A helical minibinder against 2-dehydro-3-deoxyphosphogluconate aldolase

The target is 2-dehydro-3-deoxyphosphogluconate aldolase from Candidatus Marsarchaeota, and the sequence shown may be a single domain of the protein. The binding site is a mostly helical surface with short adjoining loops, where nonpolar side chains lie among polar and charged ones.

Target sequence: MQKIIVPVITPFDTSGKVDTEKLKKHVSNLLEKGVDAIFLAGTTGLGPMLSFREKKEMLDALCGVTQKIIFQIGELNLENVLTLAKEAKDYSIIGVASYPPYYFPNLPERWVLSYYEKIYAAYEHPIYVYNYPLATGFNVTPSVLKQLGENVVKGIKNTMNDLAQSLEYKYLLPKLEVYTGSDTLIVSSFASALDGVVSGAGNYVPHLLVKIRELLKEHKTQDALKVQSLVTKLTQLSKKYGSLSANYVLTEELMGYDVGVPREPIFYLDEQQRFSLKSEIRELIRENELAQSALFR

Starting binder, 78 residues: DARIEQMKSMLEFAKEFKKWLKENGNDDDDLSKEDKDAFLEMVKDGLAILRGLLAAFTDEEEREEIRELMRQFEELLN

In silico complex, binder last:
């Protein structure tokens, strides 16, 4: 069964502290809406801004709610990464994940291989790779992933508009779990032999993602494309205002509860921007009969 | 072969996507352009996969199936 995974937003209070009660509430609501797992401390969750202690505290809080967690542990300080990997090994979560070392683009391939091999040695279970070349400056190609092998790597989140590379991972490593990380590829990912999606839009419209999957299983491709178009429109509104901040407003408006604010320097939208965005969201929903039906079902 | 059947399913989806674009797209709309770009990338990706499969397969009957799929994907670019 193809999975819907949400890179969960991280609620912060106005002083910039993680609000684990709001995090637990949001994750519980996502799972209730049919989300299969969460991707904790990813890009949408502002993972690079979290200390490894904060990541661990969030994991501990969420383990009281669910074990359906892929725990992103990557950061530049390898000692911290390995500490989290060792501490996570006895948890009953899905697994740990890491993007390759970032900020320093074009690292030698051997260094990236060694990075993941050290995580595997510390975690002592197969790991997830998070490929995001635009953000990290390194593309974990199918060849690189093949060199790590199926004993080391359980799955990959591929955040790029490149369905061909996602499918090549499956060709070379048939047991590998492959997820796309683009909100414009949800329909395409489900229409392919991929294992599912990791979708930031799932924070605010998890119903639409579930609906797309359902419609494709029913061979209602035209209806699935209509729902995908609405998801695309919502993600474009998010991008218009700055996605990392706008996602908090979208989630509050569309899910109906407070999910906190981002941590600076991801600046929260000011009052006028939030009002404008909420108005545009409401207009978009009102003008789309299918969206109204899908969102309130 | 499972990979060939996967590409047949991807082709059928691509045909439905193109049909949807014709019935629901507006060429001057930025959103319609994003949907059109996603379609074109999917077709390009399908052709790249099929080229790789053609290089890897030795059975002539399967190779002919791959060539036919490539032709049909190329037609979607018209």
């Amino acid at each position: 069964m193809q999975k819907i995974i949400v890179p969960v937003i991280t609620p912060f209070d106005t002083s910039g502290k993680v609000d684990t009660e709001k995090l637990k509430k949001h994750v519980s609501n996502l799972l209730e809406k049919g989300v299969d797992a969460i991707f904790l401390a990813g890009t949408t969750g502002l993972g690079p801004m979290l200390s490894f202690r904060e990541k661990k505290e969030m994991l501990d809080a969420l383990c009281g709610v669910t074990q359906k967690i892929i725990f992103q542990i990557g950061e530049l300080n390898l000692e911290n990464v390995l500490t989290l990997a060792k501490e996570a090994k006895d948890y009953s979560i899905i697994g740990v994940a890491s993007y390759p070392p970032y900020y320093f683009p074009n690292l030698p391939e051997r260094w990236v291989l060694s990075y993941y091999e050290k995580i595997y040695a510390a975690y002592e279970h197969p790991i997830y790779v998070y490929n995001y070349p635009l953000a990290t400056g390194f593309n974990v190609t199918p060849s690189v992933l093949k060199q790590l092998g199926e004993n080391v790597v359980k799955g990959i989140k591929n955040t790029m508009n490149d369905l061909a590379q996602s499918l090549e991972y499956k060709y070379l490593l048939p047991k590998l779990e492959v997820y796309t990380g683009s909100d414009t590829l949800i329909v395409s990912s489900f229409a392919s032999a991929l294992d599912g999606v990791v979708s930031g839009a799932g924070n605010y419209v998890p119903h639409l993602l579930v609906k797309i999957r359902e419609l494709l299983k029913e061979h209602k491709t035209q209806d699935a494309l209509k729902v995908q178009s609405l998801v695309t429109k919502l993600t474009q509104l998010s991008k218009k205002y700055g996605s990392l901040s706008a996602n908090y407003v979208l989630t509050e408006e569309l899910m109906g509860y407070d999910v906190g604010v981002p941590r600076e320097p991801i600046f929260y939208l000011d009052e006028q921007q939030r009002f404008s965005l909420k108005s545009e969201i409401r207009e978009l929903i009102r003008e789309n009969e299918l969206a109204q039906s899908a969102l309130f079902r | 072969d499972a990979r060939i059947e996967q590409m047949k399913s991807m082709l059928e989806f691509a045909k439905e996507f193109k049909k949807w674009l014709k019935e629901n797209g507006n060429d001057d709309d930025d959103l319609s352009k994003e949907d059109k770009d996603a379609f074109l990338e999917m077709v390009k990706d399908g052709l790249a996969i099929l080229r790789g499969l053609l290089a890897a397969f030795t059975d002539e009957e399967e190779r002919e199936e791959i060539r036919e799929l490539m032709r049909q994907f190329e037609e979607l670019l018209n």

The binder meets this surface with two helices. From helix 1, Phe13 rests in a largely nonpolar patch of the target, Phe17 and Trp20 cover target Leu225, and Glu16 hydrogen-bonds to target Gln222. From helix 2, Leu31 and Glu34 lie against target Gln236, while Asp45 and Ile49 meet the target segment from Asp162 to Leu167.

Each variant is compared with the baseline, the best design up to that point, which is at first the starting binder. All structures and effects described here are predictions from a model, and none has been checked by experiment.

1. Phe13 to Asn, in helix 1, lowers predicted affinity. The phenyl ring lies against target Val187, Ser188, Ala191, Thr221 and Leu225, whereas the Asn variant cannot be placed reliably on the target. A small polar amide probably covers too little of this nonpolar patch and is costly to take out of water. Phe13 stays.

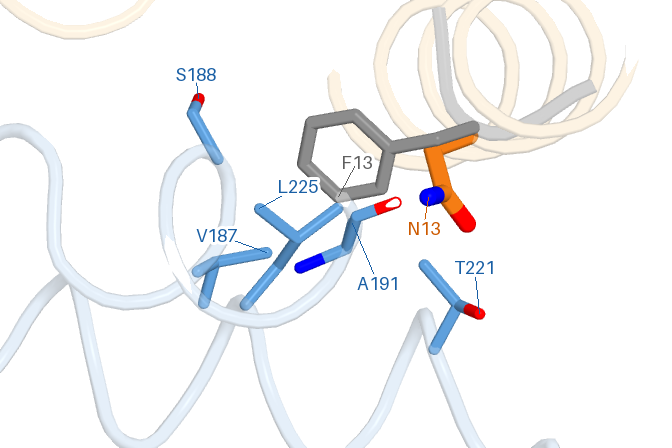
Binder Phe13 to Asn, with the old side chain in gray, the new one in orange, and target Val187, Ser188, Ala191, Thr221 and Leu225 in blue. The close-ups each come from a single predicted structure, whose polar contacts are dashed; the text counts only contacts that most of the models share.

2. With Met10 to Gln, a turn earlier in helix 1, computed binding goes down. Met10 only grazes target Leu163 and Leu167, and the variant has no well-defined bound position. Such light contact explains little, although a polar amide may be a poorer neighbor for leucines than a thioether is. The mutation is dropped.

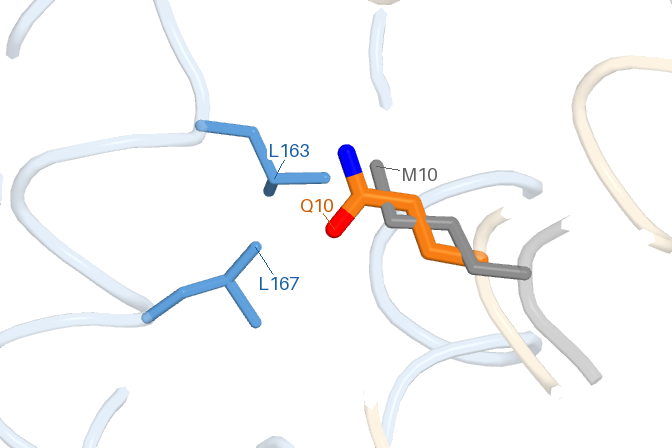
Binder Met10 to Gln, beside target Leu163 and Leu167.

3. The variant carrying Glu41 to Leu, in helix 2, is expected to be a weaker binder. Glu41 makes only marginal contact with Asn161 in a target loop, and the modelled complex becomes uncertain once Leu replaces it. The contacts do not account for the loss, and the baseline is unchanged.

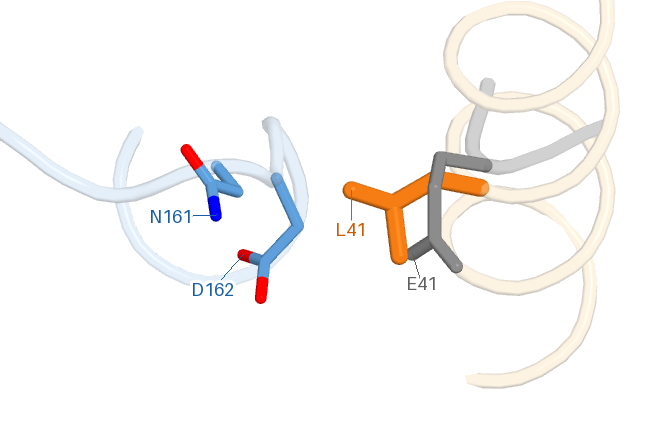
Binder Glu41 to Leu, near target Asn161 and Asp162.

4. Glu16 to Val, in helix 1, decreases predicted affinity. Glu16 leans on target Thr221 and forms hydrogen bonds with Gln222, including one involving the backbone. No dependable arrangement emerges for Val. Its side chain cannot hydrogen-bond, and branching at the beta carbon suits a helix poorly, so either property could contribute. Glu16 is kept.

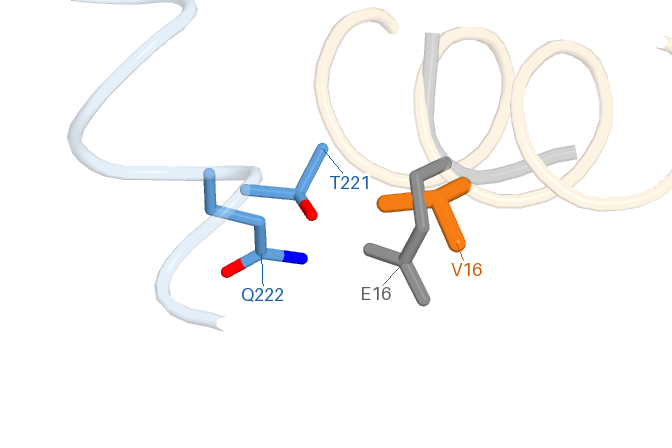
Binder Glu16 to Val, with target Thr221 and Gln222.

5. For Phe13 to Tyr, predicted affinity is lower, and Phe is retained. The mutation adds only a hydroxyl, yet the fit against target Val187, Ala191, Leu225 and their neighbors is no longer predicted with confidence. Taken with the Asn variant, this suggests that the patch tolerates polarity poorly, and it may also lack room for a longer side chain.

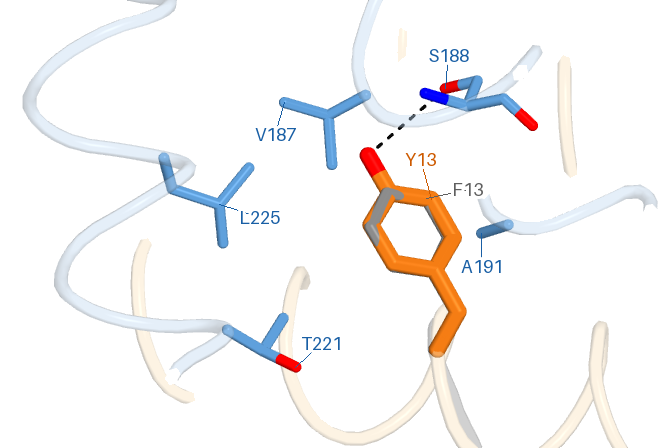
Binder Phe13 to Tyr, among target Val187, Ser188, Ala191, Thr221 and Leu225.

6. Glu16 to Arg is paired with Leu53 to Phe in helix 2, and computed binding goes down. Arg removes the carboxylate that can accept hydrogen bonds from target Gln222, while Phe enlarges a residue that has no consistent target contact in this baseline. The variant's placement is unreliable, and the loss cannot be assigned to either mutation. Neither is carried forward.

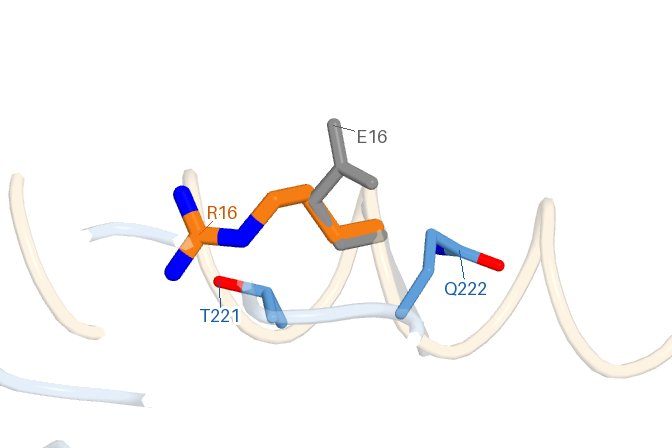
Binder Glu16 to Arg, with the variant superimposed on the earlier design's pose, beside target Thr221 and Gln222.

7. Glu16 to His together with Asp45 to Phe, in helix 2, gives a lower predicted affinity. In the baseline, Glu16 bonds to target Gln222 and Asp45 to the backbone of target Leu163 and Ala164. With both carboxylates gone, no clear binding mode remains. Lost hydrogen bonds or crowding by the new phenyl ring could be responsible, and the pair is set aside.

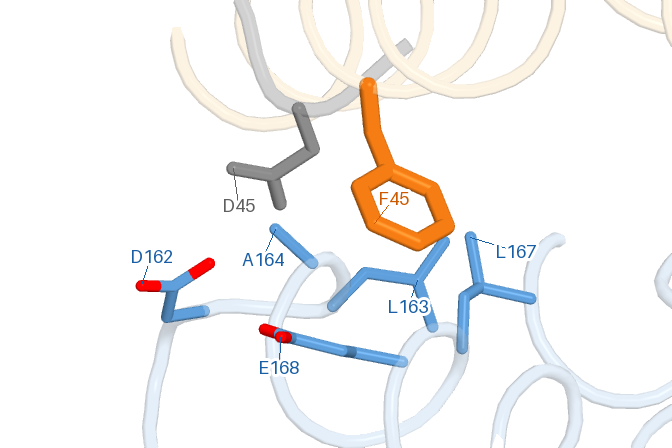
Binder Asp45 to Phe, with target Asp162, Leu163, Ala164, Leu167 and Glu168.

8. With Glu16 to Ile, predicted affinity decreases. The contacts with target Thr221 and Gln222 give way to an ill-defined complex. Ile offers more nonpolar surface than Val but shares its beta branching and its inability to hydrogen-bond. These single mutations suggest that the polar bonds or helical preference of Glu16 matter here, and it stays.

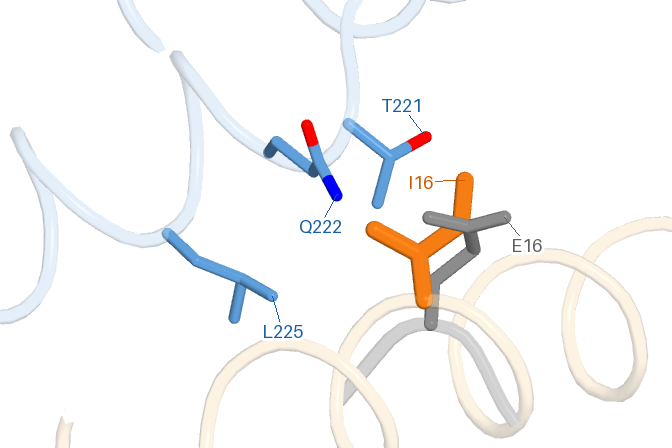
Binder Glu16 to Ile, near target Thr221, Gln222 and Leu225.

9. Asp45 to Gly increases predicted affinity by a large margin. Asp45 hydrogen-bonds to the backbone of target Leu163 and Ala164, but in doing so holds its negative charge close to target Asp162. Gly gives up those bonds and just brushes target Ala164 and Leu167. Relief of repulsion or crowding plausibly outweighs the loss, and a need for space would also fit the variant containing Phe45. Elsewhere, binder Phe13 trades target Leu225 for Leu216, and binder Ile49 leaves target Ala164. Binder Glu41 settles against target Asn161 and itself comes near Asp162, so some repulsion may persist. This variant becomes the baseline.

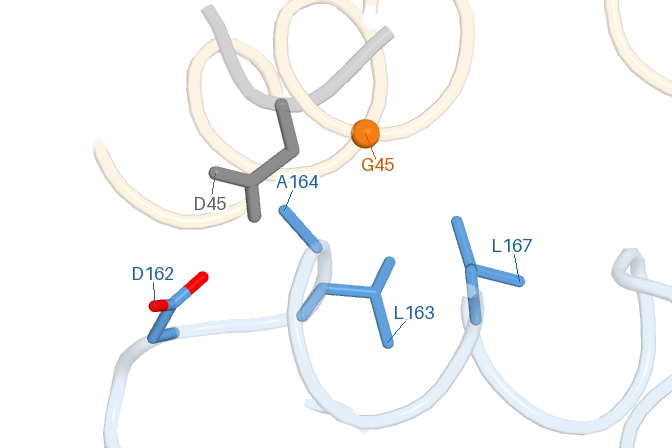
Binder Asp45 to Gly, facing target Asp162, Leu163, Ala164 and Leu167.

10. Leu53 to Val leaves computed binding about level. In the current baseline Leu53 rests on target Tyr171, and the shorter Val does too, which suggests that side-chain length matters little here. Added contacts from binder Met10, Leu31 and Ile49 to target Leu167, Gln236 and Glu168, respectively, bring no clear benefit. The baseline keeps Leu53.

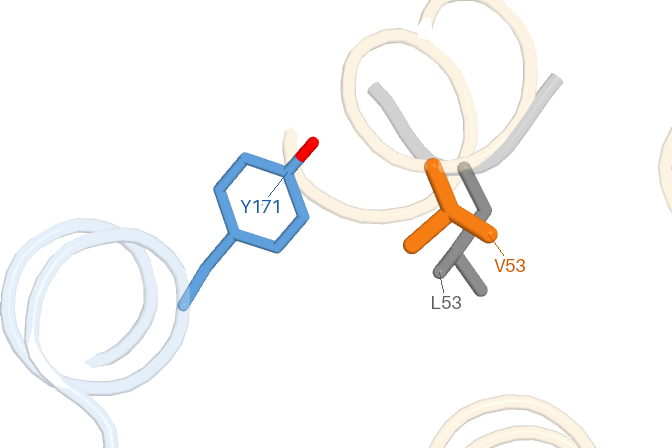
Binder Leu53 to Val, next to target Tyr171.

11. With Asp35 to Met, in helix 2, the design is expected to be a much stronger binder. Asp35 scarcely reaches target Ser229 and Thr232, whereas Met lies against Gln228 and Ser229 on the same target helix. A longer, flexible, uncharged side chain probably fills the space between the helices without the cost of partly burying a carboxylate. Nearby, binder Asp30 gains a backbone hydrogen bond with target Gln236, while binder Glu34 loses its packing there. Binder Leu31 and Glu41 also gain contact with target Ser229 and Asp162, respectively. Met35 joins Gly45 in the baseline.

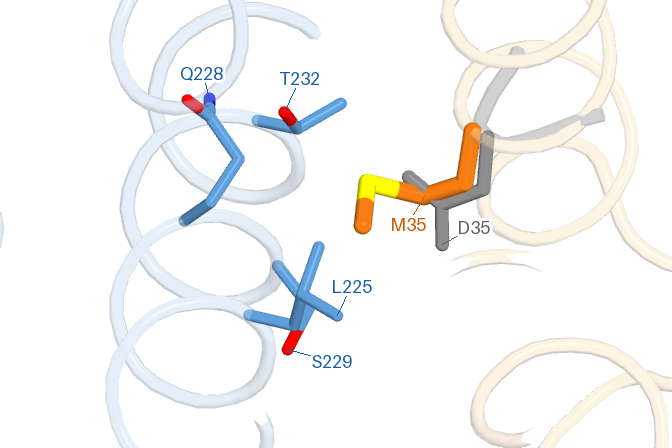
Binder Asp35 to Met, alongside target Leu225, Gln228, Ser229 and Thr232.

12. Glu41 to Gln combined with Leu53 to Met leaves predicted affinity essentially unchanged. Gln keeps the contact with target Asn161 but loses both the packing and the like-charge pairing with Asp162. Met rests more fully on target Tyr171, which Leu53 only skims in this baseline. Binder Glu34 regains packing against target Gln236 and loses Thr184. These effects may be small or may cancel, and neither mutation is adopted.

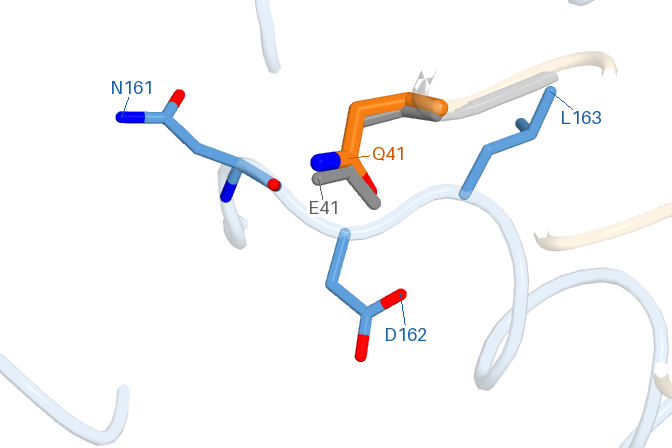
Binder Glu41 to Gln, with target Asn161, Asp162 and Leu163.

13. Met42 to Val and Gly52 to Lys are made together in helix 2, and computed binding goes up. Val largely withdraws from target Leu163 and Ser188, against which Met42 sits. Gly52 has no lasting contact, but Lys reaches target Glu168 and Tyr171, where its methylene chain could suit the ring and its positive charge the acid. Binder Glu41 also exchanges packing against target Asp162 for a hydrogen bond to the Leu163 backbone, and binder Ile49 loses contact with target Tyr171. Either the added reach at 52 or the reduced bulk at 42 could help, and no variant separates them. Both enter the baseline.

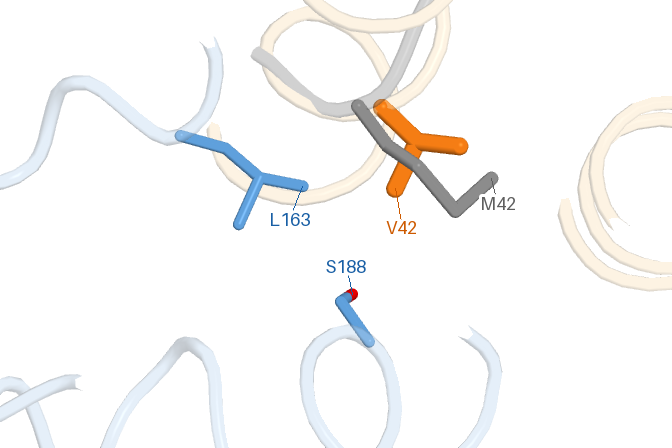
Binder Met42 to Val, opposite target Leu163 and Ser188.

14. For Glu41 to Leu with Ile49 to Leu, both in helix 2, predicted affinity is about the same. Leu41 sheds the negative charge and lies against target Asn161, Asp162 and Leu185, but forfeits the hydrogen bond to the Leu163 backbone. Residue 49 shifts from target Leu167 and Glu168 to Tyr171. Among other adjustments, binder Gln6 gains a hydrogen bond to the backbone of target Ser192, and binder Phe13 loses target Leu216. Gains and losses may balance. Leu41 alone lowers predicted affinity in the starting binder, so its effect seems to depend on the surrounding sequence. The baseline stands.

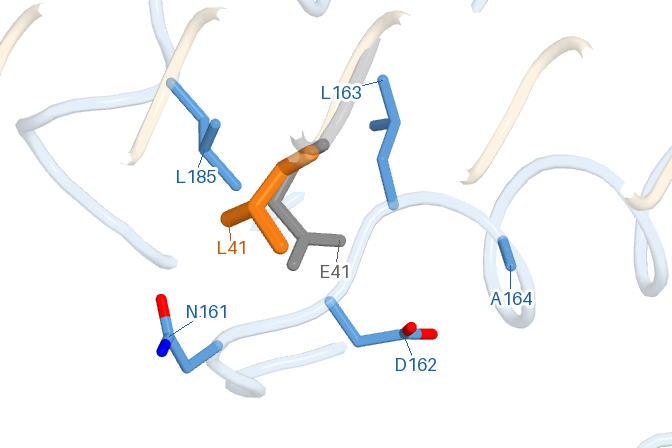
Binder Glu41 to Leu, with target Asn161, Asp162, Leu163, Ala164 and Leu185.

The best design is variant 13, which carries Asp35 to Met, Met42 to Val, Asp45 to Gly and Gly52 to Lys. Its predicted affinity is far higher than that of the starting binder, and its interface is modelled with confidence.

Final sequence: DARIEQMKSMLEFAKEFKKWLKENGNDDDDLSKEMKDAFLEVVKGGLAILRKLLAAFTDEEEREEIRELMRQFEELLN

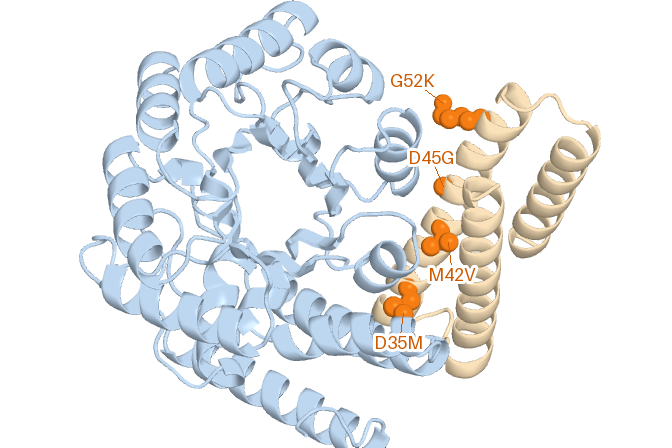
The whole final complex, with the target in pale blue, the binder in pale orange and the side chains that differ from the start as orange spheres.

On binder helix 1, the predictions favor a nonpolar aromatic ring at position 13, set among target Val187, Ala191, Leu216 and Leu225. They also favor Glu at 16 to hydrogen-bond with target Gln222, and Met over Gln at 10, beside target Leu167. Added polarity at binder positions 10 and 13 is disfavored, as are beta-branched nonpolar residues at 16. Binder Phe17, Trp20, Leu31 and Glu34 line the target helix from Gln222 to Lys239, with Glu34 forming a salt bridge to that lysine, although no variant tests them.

On helix 2, the largest predicted gains come from a long, uncharged Met at 35, against target Gln228 and Ser229, and from Gly at 45, where Asp would sit beside target Asp162. Asp is best avoided at both positions. A smaller Val at 42 and a Lys at 52 that reaches target Glu168 and Tyr171 are favored as a pair. In designs that have Gly45, binder positions 41, 49 and 53 accept the replacements tried, mostly in pairs, with little change in computed binding.